Fitting a nanobody to the helices of FliS

How can a binder cover a greasy patch that is ringed with charges? Burying nonpolar surface is generally favorable, but a charged group taken out of water needs a polar partner in exchange. This helical site on FliS, a flagellar secretion chaperone from Vibrio, poses that problem. All structures and outcomes here are a structural model's predictions, plausible but never measured.

The target sequence: MNSKFSKYRRNQLSELQGQSKFQLVARLYTEMIRRLERCEYLYSNKLSFTSNDFFKGKSESLGKVIQISQYLIETSDSSADEEISMLFIKMYSYIYQNAKLANNSLDADALRRAKAMAIKLPEVWETIPQDKRF

The starting nanobody: EVQLVESGGGLVQAGGFLRLSCELRGSTFDLSAMAWFRQAPGKEREFVAGMGRKTYYAEFVKGRFTISRDNAKSTVYLQMSSLKPEDTAIYFCARGVPSTSFFREELVAYWGRGTQVTVSS

This is the structural model for those sequences.
Amino acid sequence: MNSKFSKYRRNQLSELQGQSKFQLVARLYTEMIRRLERCEYLYSNKLSFTSNDFFKGKSESLGKVIQISQYLIETSDSSADEEISMLFIKMYSYIYQNAKLANNSLDADALRRAKAMAIKLPEVWETIPQDKRF
Amino acid sequence: EVQLVESGGGLVQAGGFLRLSCELRGSTFDLSAMAWFRQAPGKEREFVAGMGRKTYYAEFVKGRFTISRDNAKSTVYLQMSSLKPEDTAIYFCARGVPSTSFFREELVAYWGRGTQVTVSS
Repeated sequence: MNSKFSKYRRNQLSELQGQSKFQLVARLYTEMIRRLERCEYLYSNKLSFTSNDFFKGKSESLGKVIQISQYLIETSDSSADEEISMLFIKMYSYIYQNAKLANNSLDADALRRAKAMAIKLPEVWETIPQDKRF
Repeated sequence: EVQLVESGGGLVQAGGFLRLSCELRGSTFDLSAMAWFRQAPGKEREFVAGMGRKTYYAEFVKGRFTISRDNAKSTVYLQMSSLKPEDTAIYFCARGVPSTSFFREELVAYWGRGTQVTVSS
């Protein structure tokens, strides 16, 4: 678990080191949302896929959401503003738990809940004064 | 797999008009987070027009271009009029994350391959 997450984290950070911290967070949010939308597409068009392609696509998409949300939880820094960081940790934890639930079952409600929360992240992030965003 | 398929580019004389189209394939999303960007030779890609909760236009476009959609065809349009030579660029269709009303490049989830618009003087 740690070696896979560490390799993912190192590779992602290496590719993104030339970007501001805001740009990194925005790209991670975008990737989570993209993967949740992909999973919704798979659910809505299940008959258009072989069973193997459907479950492989579901697991890959939700696996990425789980990995990113876990990374965001683990790397959240409360030193700048504890109330703001606790808000985002709660949002990330909600996404994490519902993505796990959706991945372990074909629970469309869990998928919908995870997506609804993930969509709020960029908007909430952009309302935070720039000096408090870290 | 989500694909954005642009069409409608071409060569046009200054003062002319074109309509660009972008079909969203492989998705059940609505068209509420769609945008057009452009990239002129040697320049950075820049926002042109976007459709979120409402429509947004770059300052250089104001009054000349109109973004619109046809949900039944899963297609977004950019109606371009009063074209100038400086509008010459590759125009890209973009799908942003659904929650934003601003189309930042970092929040673009999917890009089209682009369609060339060339405006002769």

Residues are numbered sequentially along each chain, not by an antibody scheme. At the outset, the binder's CDR3 loop lies across target Ala26, Thr30, Ile33, Ile119 and Pro122, while binder Arg53 and Arg95 pair with target Glu123 and Glu37. Each candidate is made from the running best, initially this design.

Does the candidate with S99K, E106S and Y110Q hold onto the target as well as before? No, it is predicted to hold on less well. In the starting CDR3, Ser99 hydrogen-bonds to the backbone of target Ile119, Glu106 hydrogen-bonds to target Gln23, and Tyr110 rests against target Arg34. The candidate cannot be placed reliably, so its contacts are unknown, though any of these interactions could have suffered.

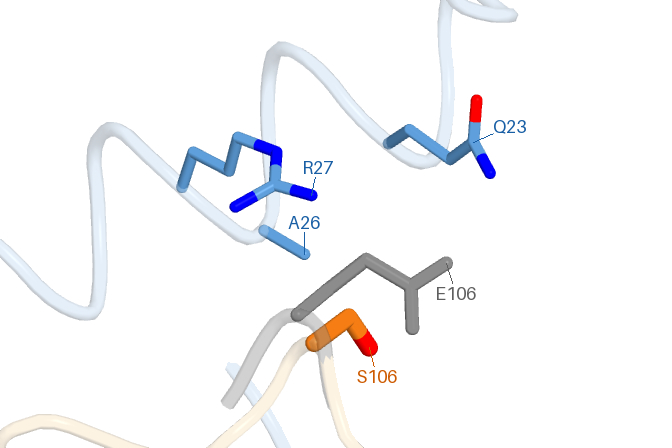
E106S, overlaid on the earlier pose, with the old side chain gray, the new one orange, and target Gln23, Ala26 and Arg27 blue. In every panel, a dashed line is a polar contact in that particular model; the text goes by what most predictions agree on, which may be fewer bonds.

Do G26A, F29L and S99G strengthen or weaken the complex? They weaken it, according to the prediction. In CDR1, Gly26 originally grazes target Tyr41 and Phe29 leans on target Glu37. Glycine at binder position 99 has no hydroxyl to offer target Ile119 and may loosen the loop, but no dependable pose emerges to show which mutation matters.

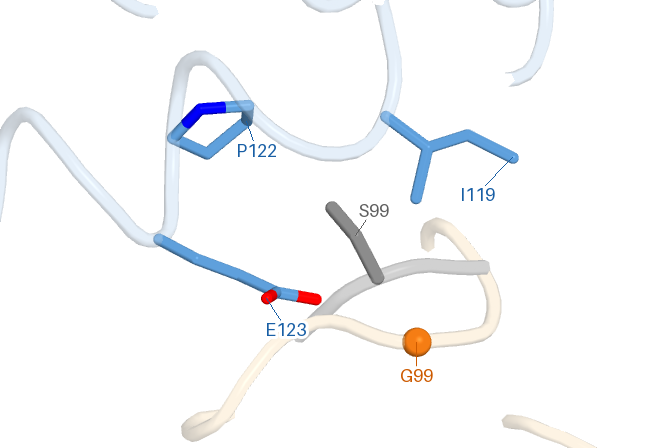
S99G beside target Ile119, Pro122 and Glu123.

Where does the candidate with R53E, S99F and E106R stand relative to the running best? Behind it in predicted binding, with its placement uncertain. The charge reversals are plausible causes: CDR2 position 53 turns negative where it paired with target Glu123, and CDR3 position 106 turns positive where it lay against target Arg27. The binder also loses its Ser99 hydroxyl.

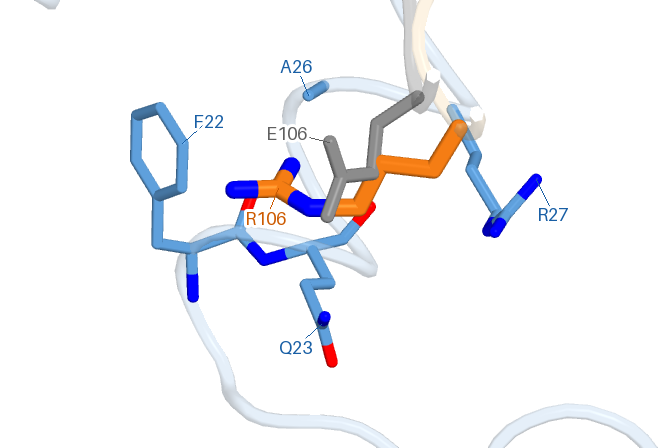
E106R, overlaid on the earlier pose, with target Phe22, Gln23, Ala26 and Arg27.

Does F29L alone affect how the binder binds? It seems to: predicted binding weakens. Binder Phe29 lies against target Glu37, and with leucine there the model finds no convincing arrangement. Since both side chains are nonpolar, the ring's size or flat shape probably matters.

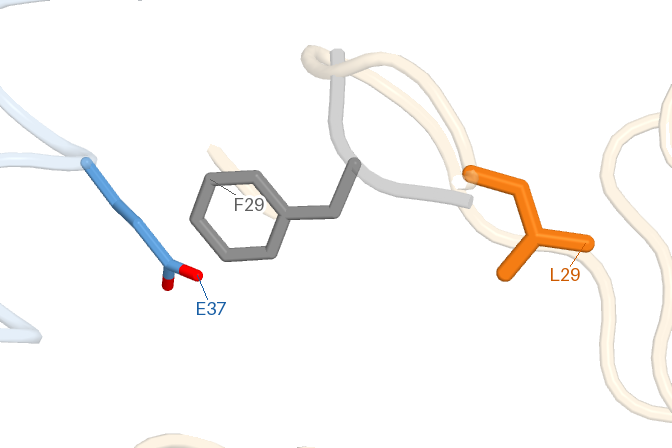
F29L next to target Glu37.

Do V97L, S99M and L107I make the binder stick better? No, they make computed binding worse. In CDR3, Val97 sits against target Thr30 and Ile33, and Leu107 against target Ala26 and Pro122. The replacements stay greasy but change shape, while methionine gives up the Ser99 hydroxyl. A poorer fit is possible, though there is no trustworthy pose to confirm it.

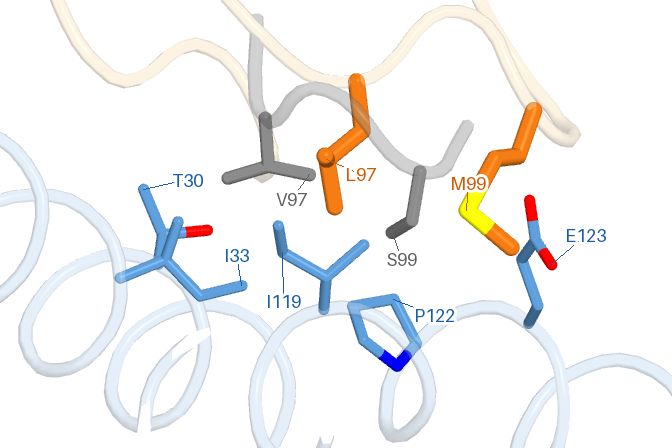
V97L and S99M, overlaid on the earlier pose, with target Thr30, Ile33, Ile119 and Pro122.

Would F29L, R95K and S99T hurt the binder's grip? Yes, they are expected to weaken it. Lysine keeps the charge with which binder Arg95 meets target Glu37, and threonine keeps a hydroxyl at binder position 99, yet the new contacts cannot be established. F29L is unfavorable alone, so this says little about its companions. The starting design remains the running best.

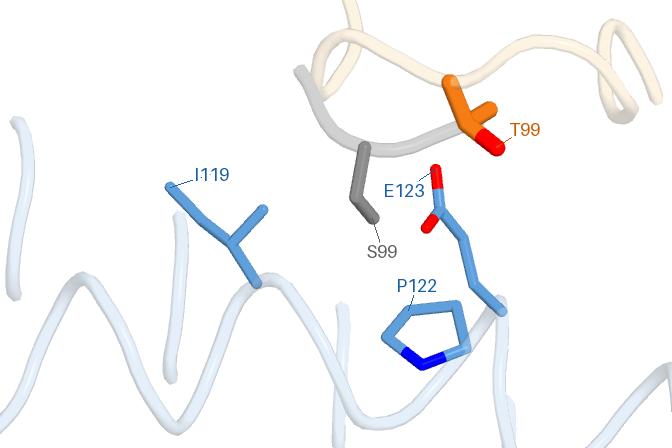
S99T, overlaid on the earlier pose, with target Ile119, Pro122 and Glu123.

Does the candidate with Y56I, F102L and L107F still hold on as well? Yes, and it is predicted to hold even better. In CDR3, Leu102 settles against target Pro122 and Glu126, whereas Phe102 had no lasting contact. Binder Phe107 keeps leucine's partners, target Ala26 and Pro122, and CDR2 position 56 has no stable contact before or after. The added packing may outweigh binder Pro98 losing touch with target Ile119, although no mutation is tested separately. All three carry forward.

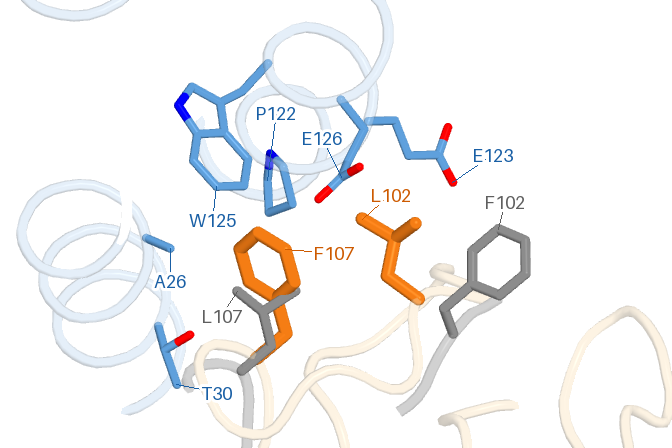
L107F and F102L with target Ala26, Pro122, Trp125 and Glu126.

Do T100S, F107Y and V108I strengthen or weaken the complex? They strengthen the modelled complex greatly. Binder Tyr107 still covers target Ala26 and Pro122, and now also touches and hydrogen-bonds to target Glu126. A ring tipped with a hydroxyl suits a nonpolar patch with an acidic edge, making this a likely but unproven source of the gain.

Elsewhere in CDR3, Ser100 loses threonine's faint contact with target Glu123, and position 108 still only brushes target Thr30. Binder Pro98 regains target Ile119, while binder Val97 leaves target Thr30. This candidate becomes the running best.

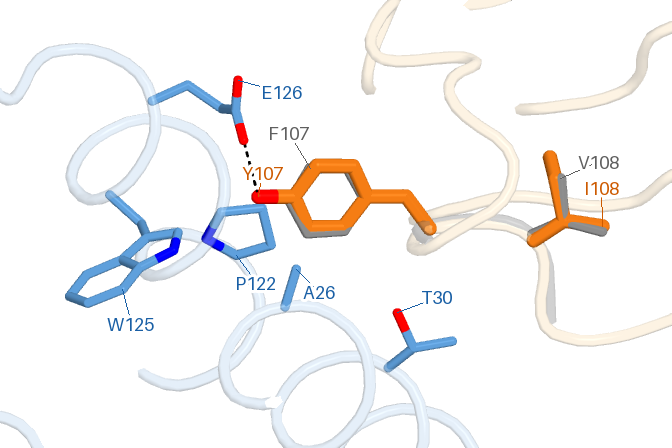
F107Y and V108I with target Ala26, Thr30, Pro122 and Glu126.

Where do R53A, S100K and L102K leave the binder relative to the running best? Behind it, in the prediction. Binder Ala53 cannot keep the salt bridge to target Glu123. Binder Lys102 merely skims target Glu126, where leucine had covered target Pro122, Glu123 and Glu126, and binder Lys100 finds no regular partner. Although binder Val97 regains target Thr30, adding lysines near an acidic surface apparently does not replace the lost pairing and packing.

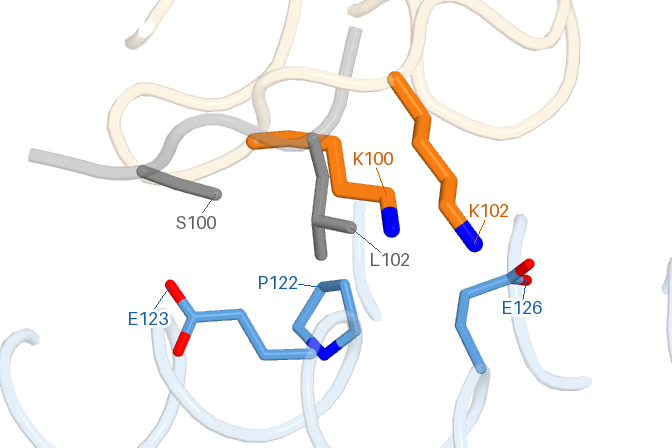
L102K and S100K with target Pro122, Glu123 and Glu126.

Does S32Y have any effect on binding? It appears so: computed binding weakens. CDR1 Ser32 has no persistent target contact, whereas tyrosine reaches target Glu37. Binder Val97 and Arg104 also gain contact with target Thr30 and Phe22, respectively. These additions do not explain the decline. One possibility is that the ring crowds or dehydrates target Glu37, the partner of binder Arg95.

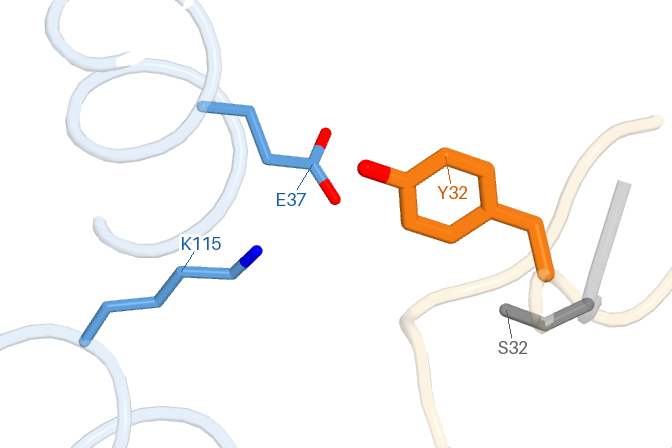
S32Y with target Glu37 and Lys115.

Do R95W, S100R and Y107W help the binder stick? No, predicted binding becomes far worse, and no reliable pose remains. Tryptophan cannot reproduce the salt bridge from binder Arg95 to target Glu37, and it lacks the hydroxyl that binder Tyr107 offers target Glu126. Either loss, or the added bulk, could be responsible. Binder Ser100 had no stable contact, but arginine there may also contribute.

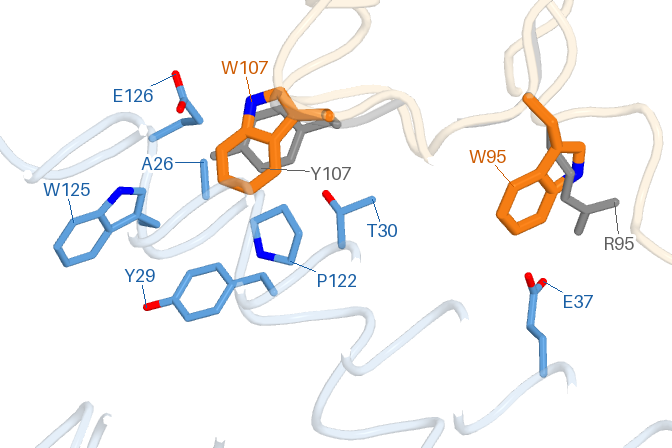
Y107W and R95W, overlaid on the earlier pose, with target Ala26, Glu37, Pro122 and Glu126.

Would T28R, R53K and Y107H hurt the binder's grip? Yes, the modelled grip weakens. Binder Lys53 preserves the salt bridge to target Glu123, and binder His107 still hydrogen-bonds to target Glu126, but the smaller ring no longer covers target Ala26 and Pro122. This suggests that the hydrogen bond alone is insufficient. Other losses cloud the inference: CDR1 position 28 gives up light contact with target Glu40 and Tyr41, and binder Glu106 loses its hydrogen bond to target Gln23 while approaching the similarly charged target Glu126.

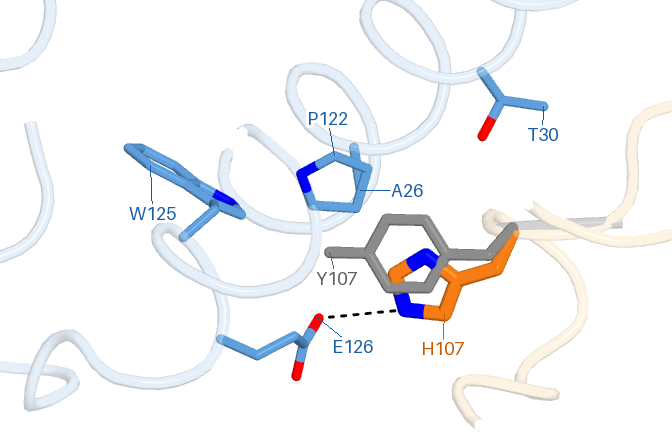
Y107H with target Ala26, Pro122, Trp125 and Glu126.

Does the A33S candidate hold onto the target as well as before? Yes, and better still by the model's estimate. Neither alanine nor serine at this CDR1 position makes sustained contact with FliS, so the contacts offer no explanation. The hydroxyl might steady the binder's own loops, but that is conjecture. A33S joins the running best.

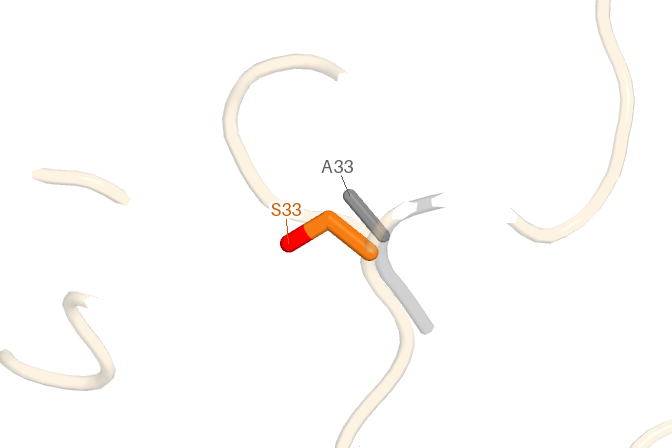
A33S, with no target residue near enough to be drawn.

Does Y107I strengthen or weaken the complex? It sharply weakens the predicted complex. Binder Tyr107 had spanned target Ala26, Pro122 and Glu126, and the isoleucine version cannot be positioned with confidence. This single mutation shows that position 107 matters. Isoleucine probably fails because it offers neither a broad ring nor a hydrogen-bonding tip.

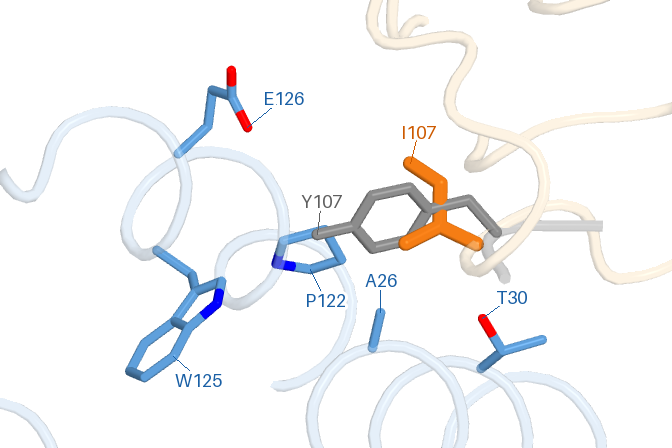
Y107I with target Ala26, Pro122, Trp125 and Glu126.

Where does the candidate with G26Y, Y107N and Y110Q stand against the running best? Behind it in expected binding. Binder Asn107 only grazes target Ala26, Thr30 and Pro122 and lacks the bond to target Glu126. Binder Gln110 scarcely reaches target Arg34, on which tyrosine had rested. Binder Tyr26 touches target Tyr41 as lightly as glycine did, and binder Thr28 loses its packing there. A new backbone hydrogen bond from binder Ser101 to target Glu123 seems too little to offset these losses.

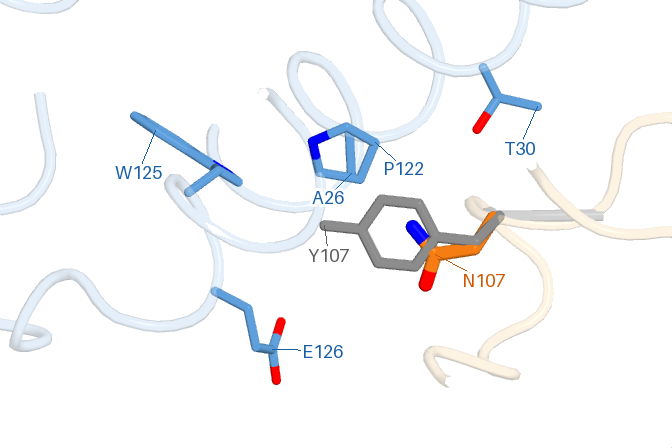
Y107N with target Ala26, Thr30, Pro122 and Glu126.

The best design overall carries A33S, Y56I, T100S, F102L, L107Y and V108I. It is predicted to bind far better than the start, with a confidently modelled interface.

Its sequence: EVQLVESGGGLVQAGGFLRLSCELRGSTFDLSSMAWFRQAPGKEREFVAGMGRKTIYAEFVKGRFTISRDNAKSTVYLQMSSLKPEDTAIYFCARGVPSSSLFREEYIAYWGRGTQVTVSS

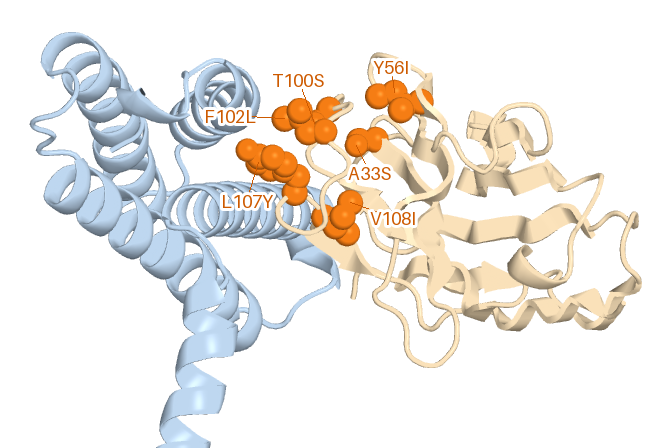
The whole complex, with FliS pale blue, the binder pale orange, and side chains that differ from the start as orange spheres.

What does this target want from a binder? The predictions favor nonpolar cover for its helices, with well-placed partners for the surrounding glutamates. Tyrosine at binder position 107 supplies both, and leucine at 102 adds packing around target Pro122. Binder Val97 and Pro98 cover the area around target Ile33, while binder Arg53, Arg95 and Arg104 pair with target Glu123, Glu37 and Glu126, respectively. Binder Glu106 lies along target Gln23 and Arg27, and the rings of binder Phe29 and Tyr110 rest on target Glu37 and Arg34. Serine is preferred to alanine at binder position 33, for reasons unknown.

The clearest things to avoid in the binder are isoleucine at 107, leucine at 29 and tyrosine at 32. Combined mutations also argue, less directly, against reversing the charges at 53 and 106 or replacing Arg95, Ser99 or Tyr110. Across this site, the predictions favor a side chain's particular shape and placement over merely adding bulk or charge.